# Nanobody substitutions against a helix-turn-helix regulator

The target is a helix-turn-helix transcriptional regulator from the Terrabacteria group.

Target sequence: MDQSEKLLMSIENILSVASDLVDEVARLKSVEEECKILKEKVFMSQLTQAEREVFALAIDGHSISEIQDILHKEESTIKNQRKSILKKLNTSSITEAVQQFQNLHQEPSEKLIRIS

Starting nanobody, numbered sequentially along the chain: QVQLQESGGGLVQPGGSLRLSCAASGTKVFMIDMGWYRQAPGKERELVASITFGGRTKYAESVEGRFTISRDNVKNTLYLQMNSLKPEDTAMYYCRDEDTGSWGQGTQVTVSS

The predicted pose of the binder on its target:
């Protein structure tokens, strides 16, 4: 086998390995996104459907009065649901509960954009 | 039954802006993952932007920095703000409920001088 043929084979092997690595990076990014989604769902599974609606609006930064308007519920109902959320999540404030949720997917390489 | 209706498309000059709307019914936009997709003639439908129920957003590389996905929880509506539009952005734009796979009917965006 002459030197040119050995070089071409080496180049082809390098390109094949590079192609496989690109495919593997794409697969790992997909798995990472699936994990983030699952962590969020497991976190929310502690709450009833009604509590999830209240909590999701709190994540988006809505006040109690805004949550009342969006969900068409009495203030006392929202306050009771908030108390239940805090108890189930073992937190002392809705701000702390939202921080626990946001910390589920804190990644150094990810850019978080919040738009309310 | 989830129903999605897009609006806000139209003809715009390069460098211009449009805001697309997707009015949702049968679901609450803050409880689901949603996305904007586009399909140019002869091409496959591609993801443009997505937002999770928790507010995490992602963008296609070709639109990053120019497009912004957002939602209005009072109006139960998903938005796509499109700035610095290019002829390459010309396509039919669709919103999608990612949890159920439901699509809207689409709204046409045409960027031409």
């Amino acid at each position: 086998m002459d030197q040119s043929e050995k070089l071409l084979m080496s180049i082809e092997n390098i390109l094949s390995v590079a192609s496989d690595l690109v495919d593997e990076v794409a697969r790992l990014k997909s798995v990472e996104e699936e994990c983030k989604i699952l962590k969020e769902k497991v976190f929310m599974s502690q709450l009833t459907q009604a509590e999830r609606e209240v909590f999701a609006l709190a994540i988006d930064g809505h006040s109690i009065s805004e949550i009342q308007d969006i969900l068409h519920k009495e203030e006392s109902t929202i306050k009771n649901q908030r108390k239940s959320i805090l108890k189930k999540l073992n937190t002392s404030s809705i701000t702390e509960a939202v921080q626990q949720f946001q910390n589920l997917h804190q990644e150094p390489s990810e850019k978080l954009i919040r738009i309310s | 039954q989830v129903q999605l209706q897009e609006s806000g498309g139209g003809l715009v000059q390069p460098g211009g802006s449009l805001r697309l709307s997707c009015a949702a019914s049968g679901t609450k936009v803050f409880m689901i993952d949603m996305g904007w997709y586009r399909q140019a003639p002869g091409k496959e439908r591609e993801l443009v932007a997505s937002i999770t129920f928790g507010g995490r957003t992602k963008y296609a590389e070709s639109v990053e920095g120019r497009f912004t996905i957002s939602r209005d929880n009072v109006k139960n509506t998903l938005y796509l703000q499109m700035n610095s539009l290019k002829p390459e952005d010309t396509a039919m734009y669709y919103c999608r409920d990612e949890d159920t796979g439901s699509w809207g009917q689409g709204t046409q965006v045409t960027v031409s001088s």

All structures and binding effects described here are predicted by computation rather than measured in a laboratory.

## Trial 1

The starting nanobody is the first reference, meaning the best design so far. Its Arg56, in CDR2, forms salt bridges with target Glu33 and Glu40 and lies against His105 and the like-charged Lys36. What does R56S do?

It is predicted to be damaging. Serine hydrogen-bonds to Glu40, but both salt bridges go, and binder Lys28 stops packing on target Glu53. A short, neutral side chain probably cannot replace a charge spanning two glutamates.

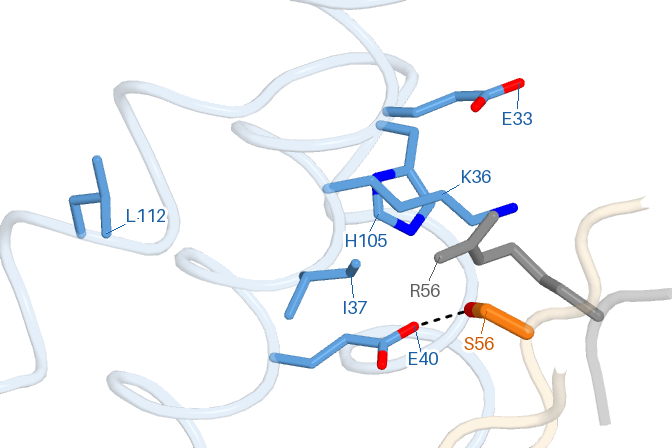
R56S near target Glu33, Lys36, Glu40 and His105, with the old side chain gray, the new one orange and target residues blue. Only one of the repeated predictions is pictured each time, with dashes for its possible hydrogen bonds; a bond that most other predictions lack is treated as absent in the text.

## Trial 2

Binder Phe30, in CDR1, rests against target Glu53, Leu57 and Ile70. How does F30N fare?

The variant is far less likely to bind, by the model, and has no reliable placement on the target. Small, polar asparagine presumably cannot cover the hydrophobic leucine and isoleucine as the ring does.

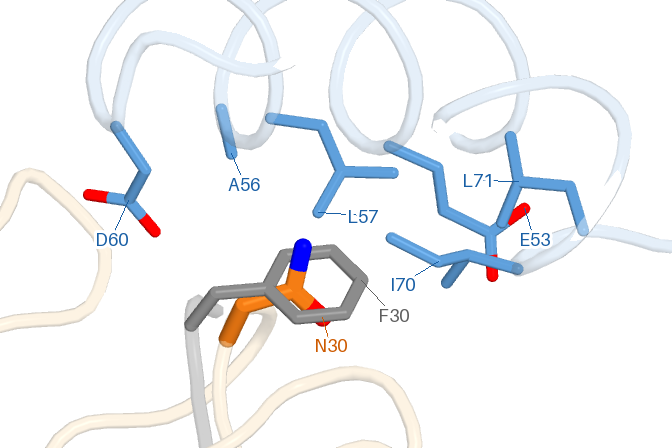
F30N beside target Glu53, Leu57 and Ile70.

## Trial 3

Binder Gly55, in CDR2, makes no consistent contact with the target. What follows from G55P?

The substitution is predicted to be tolerated, and the reference stays. Proline grazes target Ile59 and Asp60, while binder Arg56 is no longer close to target Lys36. The loop seems to accept a rigid residue without gaining from it.

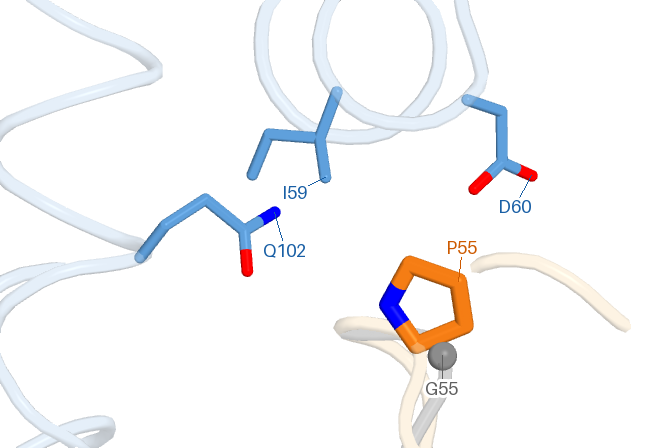
G55P with target Ile59, Asp60 and Gln102.

## Trial 4

Binder Gly54, also in CDR2, only brushes target Ile59 and Phe101. What is the effect of G54R?

By the model, binding becomes less likely. Arginine does form a salt bridge with target Glu40, pack against Phe101, and hydrogen-bond to His105 and the Gln102 backbone, while binder Arg56 loses its packing on target Lys36. These contacts do not explain the decline; the loop may need glycine's small size or flexibility.

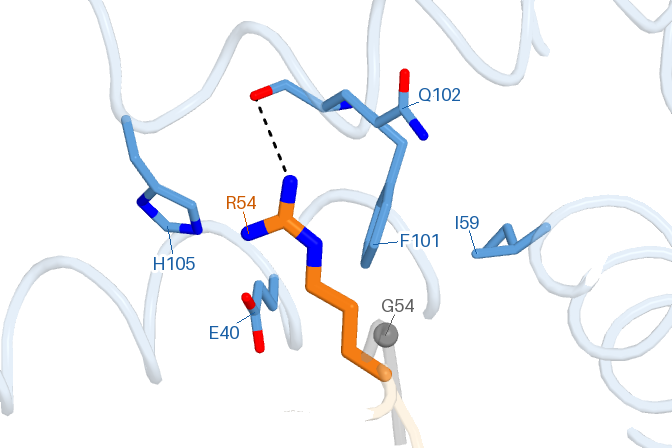
G54R among target Glu40, Phe101, Gln102 and His105.

## Trial 5

Binder Gly54 sits lightly against target Ile59 and Phe101, and binder Arg56 pairs with target Glu33 and Glu40. What happens when G54D and R56S are combined?

The pair is predicted to be severely damaging, leaving no dependable bound structure. This is worse than R56S alone, suggesting that aspartate adds harm, perhaps by displacing glycine and bringing negative charge near Glu40.

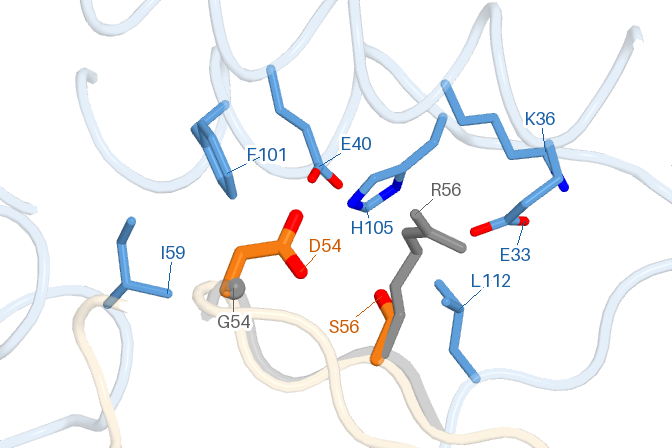
G54D and R56S overlaid on the reference pose, near target Glu33, Glu40, Ile59 and Phe101.

## Trial 6

Binder Met31, in CDR1, lies against target Arg52 and Glu53, whereas binder Tyr59, in CDR2, has no regular partner. How do M31F and Y59F perform together?

The model makes this variant much less likely to bind and cannot place it with confidence. A rigid ring may fit poorly where flexible methionine lay, though the two substitutions cannot be judged separately.

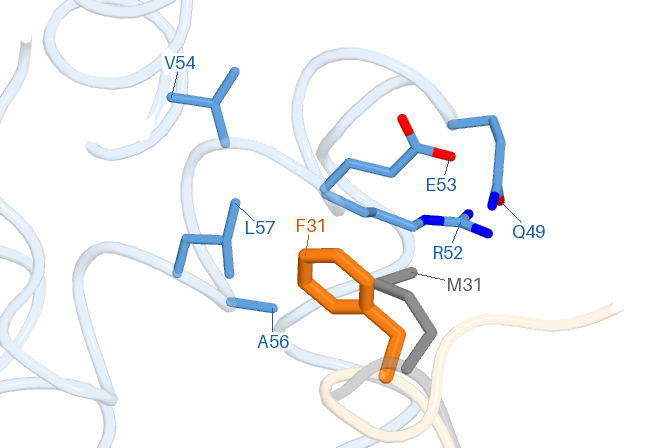
M31F overlaid on the reference pose, beside target Gln49, Arg52 and Glu53.

## Trial 7

Binder Phe53, in CDR2, packs against target Glu40, Met44 and Phe101. What comes of F53W?

Severe damage is predicted, and no convincing complex emerges. Tryptophan remains aromatic, but its double ring is probably too large for this space.

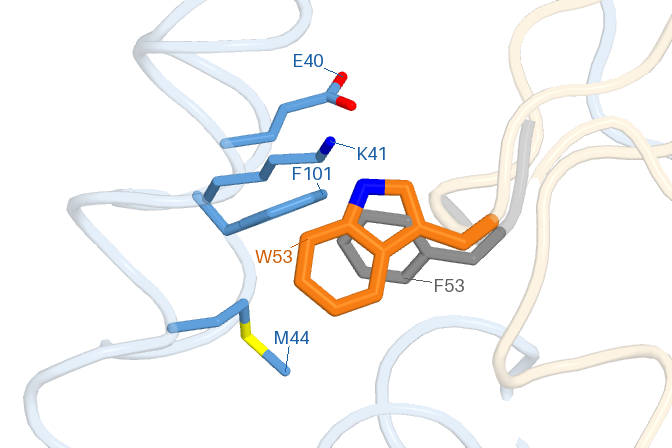
F53W overlaid on the reference pose, among target Glu40, Met44 and Phe101.

## Trial 8

Binder Tyr59 has no lasting contact with the target. Does Y59R change the prospects of binding?

The variant is about as likely to bind, by the model, so the reference is unchanged. Arginine finds no steady partner either, which probably explains the indifference, although binder Lys28 stops packing against target Glu53.

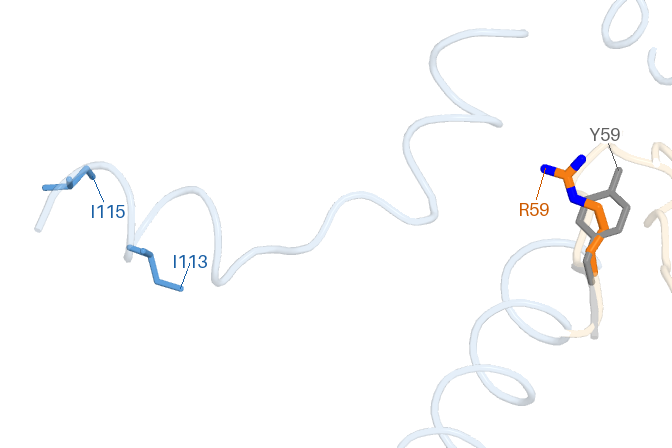
Y59R with target Ile113 and Ile115.

## Trial 9

Binder Met31 nestles against target Arg52 and Glu53. What does M31Q do on its own?

It is predicted to be highly damaging, with no trustworthy binding arrangement. Glutamine is similar in length but ends in a polar amide. Although both target residues are charged, their side chains have nonpolar stretches that methionine probably covers better.

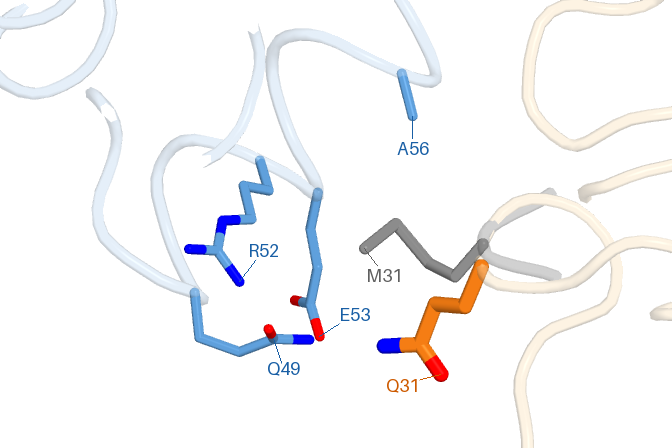
M31Q overlaid on the reference pose, near target Gln49, Arg52 and Glu53.

## Trial 10

Binder Phe53 contacts target Glu40, Met44 and Phe101, while binder Glu98, in CDR3, has no stable contact. What results from F53L with E98L?

The combination is predicted to be advantageous and becomes the reference. Leu53 packs against Met44 alone, and Leu98 has no steady partner. A smaller hydrophobic residue may fit more easily, or shedding a negative charge may help against an acidic surface. Neither substitution is tested alone, so neither can take the credit.

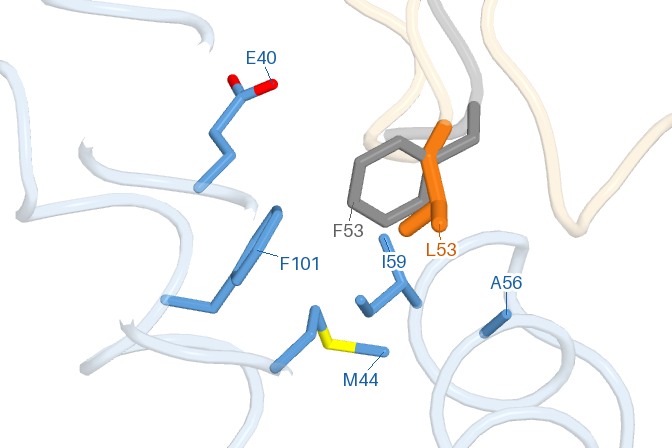
F53L among target Glu40, Met44 and Phe101.

## Trial 11

In the reference carrying F53L and E98L, binder Gly55 still lacks a regular target partner. How does G55S fare?

This variant is more likely to bind, by the model, and G55S is carried forward. Serine hydrogen-bonds to target Asp60. Its hydroxyl probably supplies what glycine and proline cannot: a side-chain donor for the carboxylate.

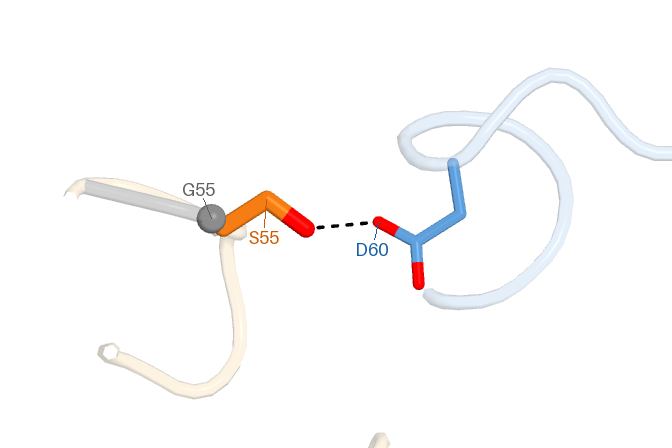
G55S beside target Asp60.

## Trial 12

Binder Met31 touches target Arg52 and Glu53, and binder Arg56 bridges target Glu33 and Glu40 while lying against Lys36. What do M31F and R56S do together?

The prediction is of severe damage, and the complex has no well-defined structure. Losing the salt bridges probably contributes. Both variants containing M31F fare very poorly, which casts suspicion on the ring without isolating its effect.

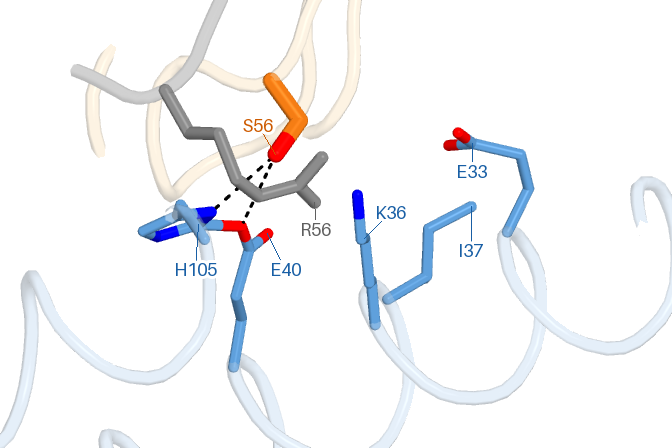
R56S near target Glu33, Lys36, Glu40 and His105.

## Trial 13

In the current reference, binder Asp33, in CDR1, forms a salt bridge with target Lys41, and binder Arg56 pairs with target Glu33 and Glu40. What is the result of D33N with R56H?

Binding is less likely, by the model. Asn33 just skims target Ile37, and His56 packs against and hydrogen-bonds to target His105. The salt bridges of both old residues vanish, as does one between binder Asp99 and target Lys41. Lost charge pairing is a plausible cause, but each substitution's share is unknown.

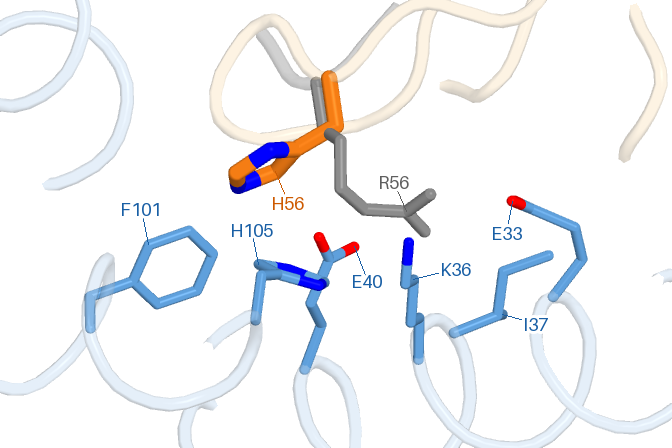
R56H with target Glu33, Lys36, Glu40 and His105.

## Trial 14

Binder Leu53 sits against target Met44. What happens with L53E?

The substitution is predicted to be strongly damaging. Glutamate gains a salt bridge with target Arg52 but gives up the Met44 packing. Binder Lys58 also loses its contact with target Glu33, and binder Asp99 its bridge to target Lys41. One new charge pair apparently cannot repay the loss of a hydrophobic fit.

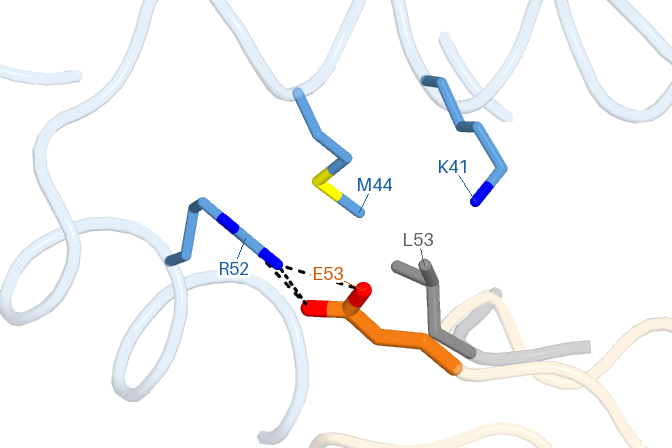
L53E near target Lys41, Met44 and Arg52.

## Trial 15

Binder Thr52, in CDR2, lies against target Glu40. What is the effect of T52Y?

The model rates the variant more likely to bind, making it the new reference. Tyrosine packs against target Glu33 and Ile37 instead. Its longer, flat side chain probably covers helix surface that threonine cannot reach, including the hydrophobic isoleucine.

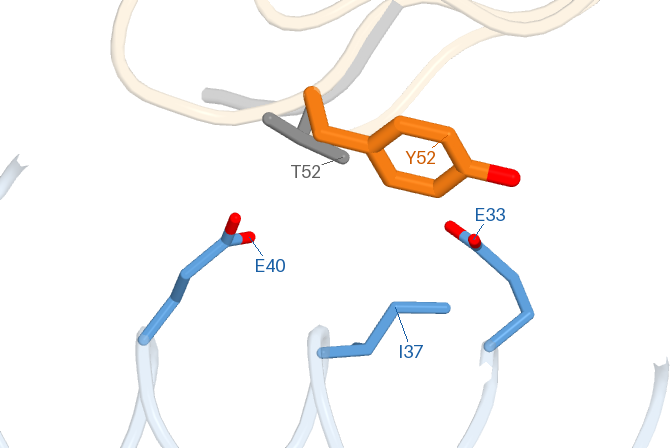
T52Y with target Glu33, Ile37 and Glu40.

## Trial 16

Binder Gly54 makes only glancing contact with target Ile59, Asp60 and Phe101. How does G54Y turn out?

It is predicted to be very damaging. Tyrosine packs against target Met44, Ala56, Ile59 and Phe101, but other contacts disappear: binder Asp33 with target Lys41, binder Tyr52 with target Ile37, and binder Leu53 with target Phe101. As with arginine, a side chain here seems to gain its contacts by disturbing its neighbors.

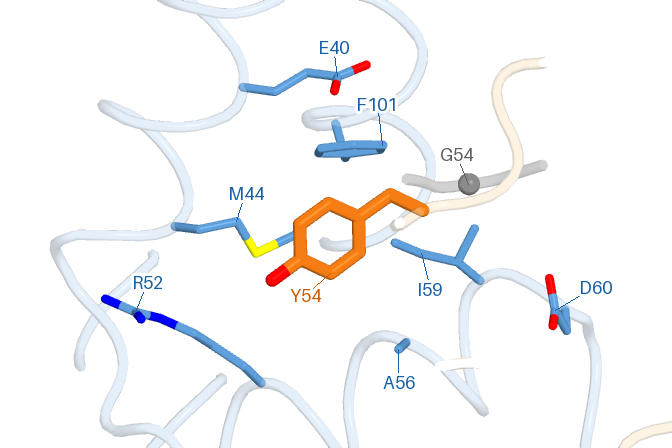
G54Y among target Met44, Ala56, Ile59 and Phe101.

## The final design

The best design overall comes from trial 15 and carries T52Y, F53L, G55S and E98L. By the model, it is far more likely to bind than the starting nanobody, and its interface is predicted with confidence.

Final sequence: QVQLQESGGGLVQPGGSLRLSCAASGTKVFMIDMGWYRQAPGKERELVASIYLGSRTKYAESVEGRFTISRDNVKNTLYLQMNSLKPEDTAMYYCRDLDTGSWGQGTQVTVSS

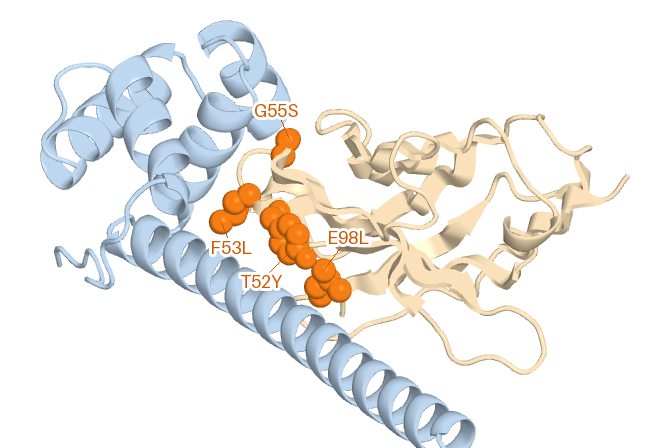
The whole final complex, with the target pale blue, the binder pale orange and side chains that differ from the start as orange spheres.

## What this target wants from a binder

The predictions favor well-fitted nonpolar side chains along the target's helices. Binder Phe30 covers target Glu53, Leu57 and Ile70, and flexible Met31 lies against target Arg52 and Glu53. Binder position 53 suits a hydrophobic residue no larger than phenylalanine, with the final leucine touching target Met44 and Phe101. Binder position 52 has room for a tyrosine against target Glu33 and Ile37.

They also favor complementary polar groups: binder Arg56 for target Glu33 and Glu40, and a small hydrogen-bond donor, Ser55, for target Asp60. Binder Asp33 and Asp99 pair with target Lys41, though their individual value is untested. The same caution applies to the framework, where binder Arg71 bridges target Asp60, binder Asn73 hydrogen-bonds to target Asp60 and His62, and binder Val74 meets target Ile70.

In the binder, the predictions argue against polar replacements at 30 and 31, tryptophan or glutamate at 53, loss of arginine at 56, and replacement of Gly54, where bulky side chains add contacts yet lower the modelled chance of binding.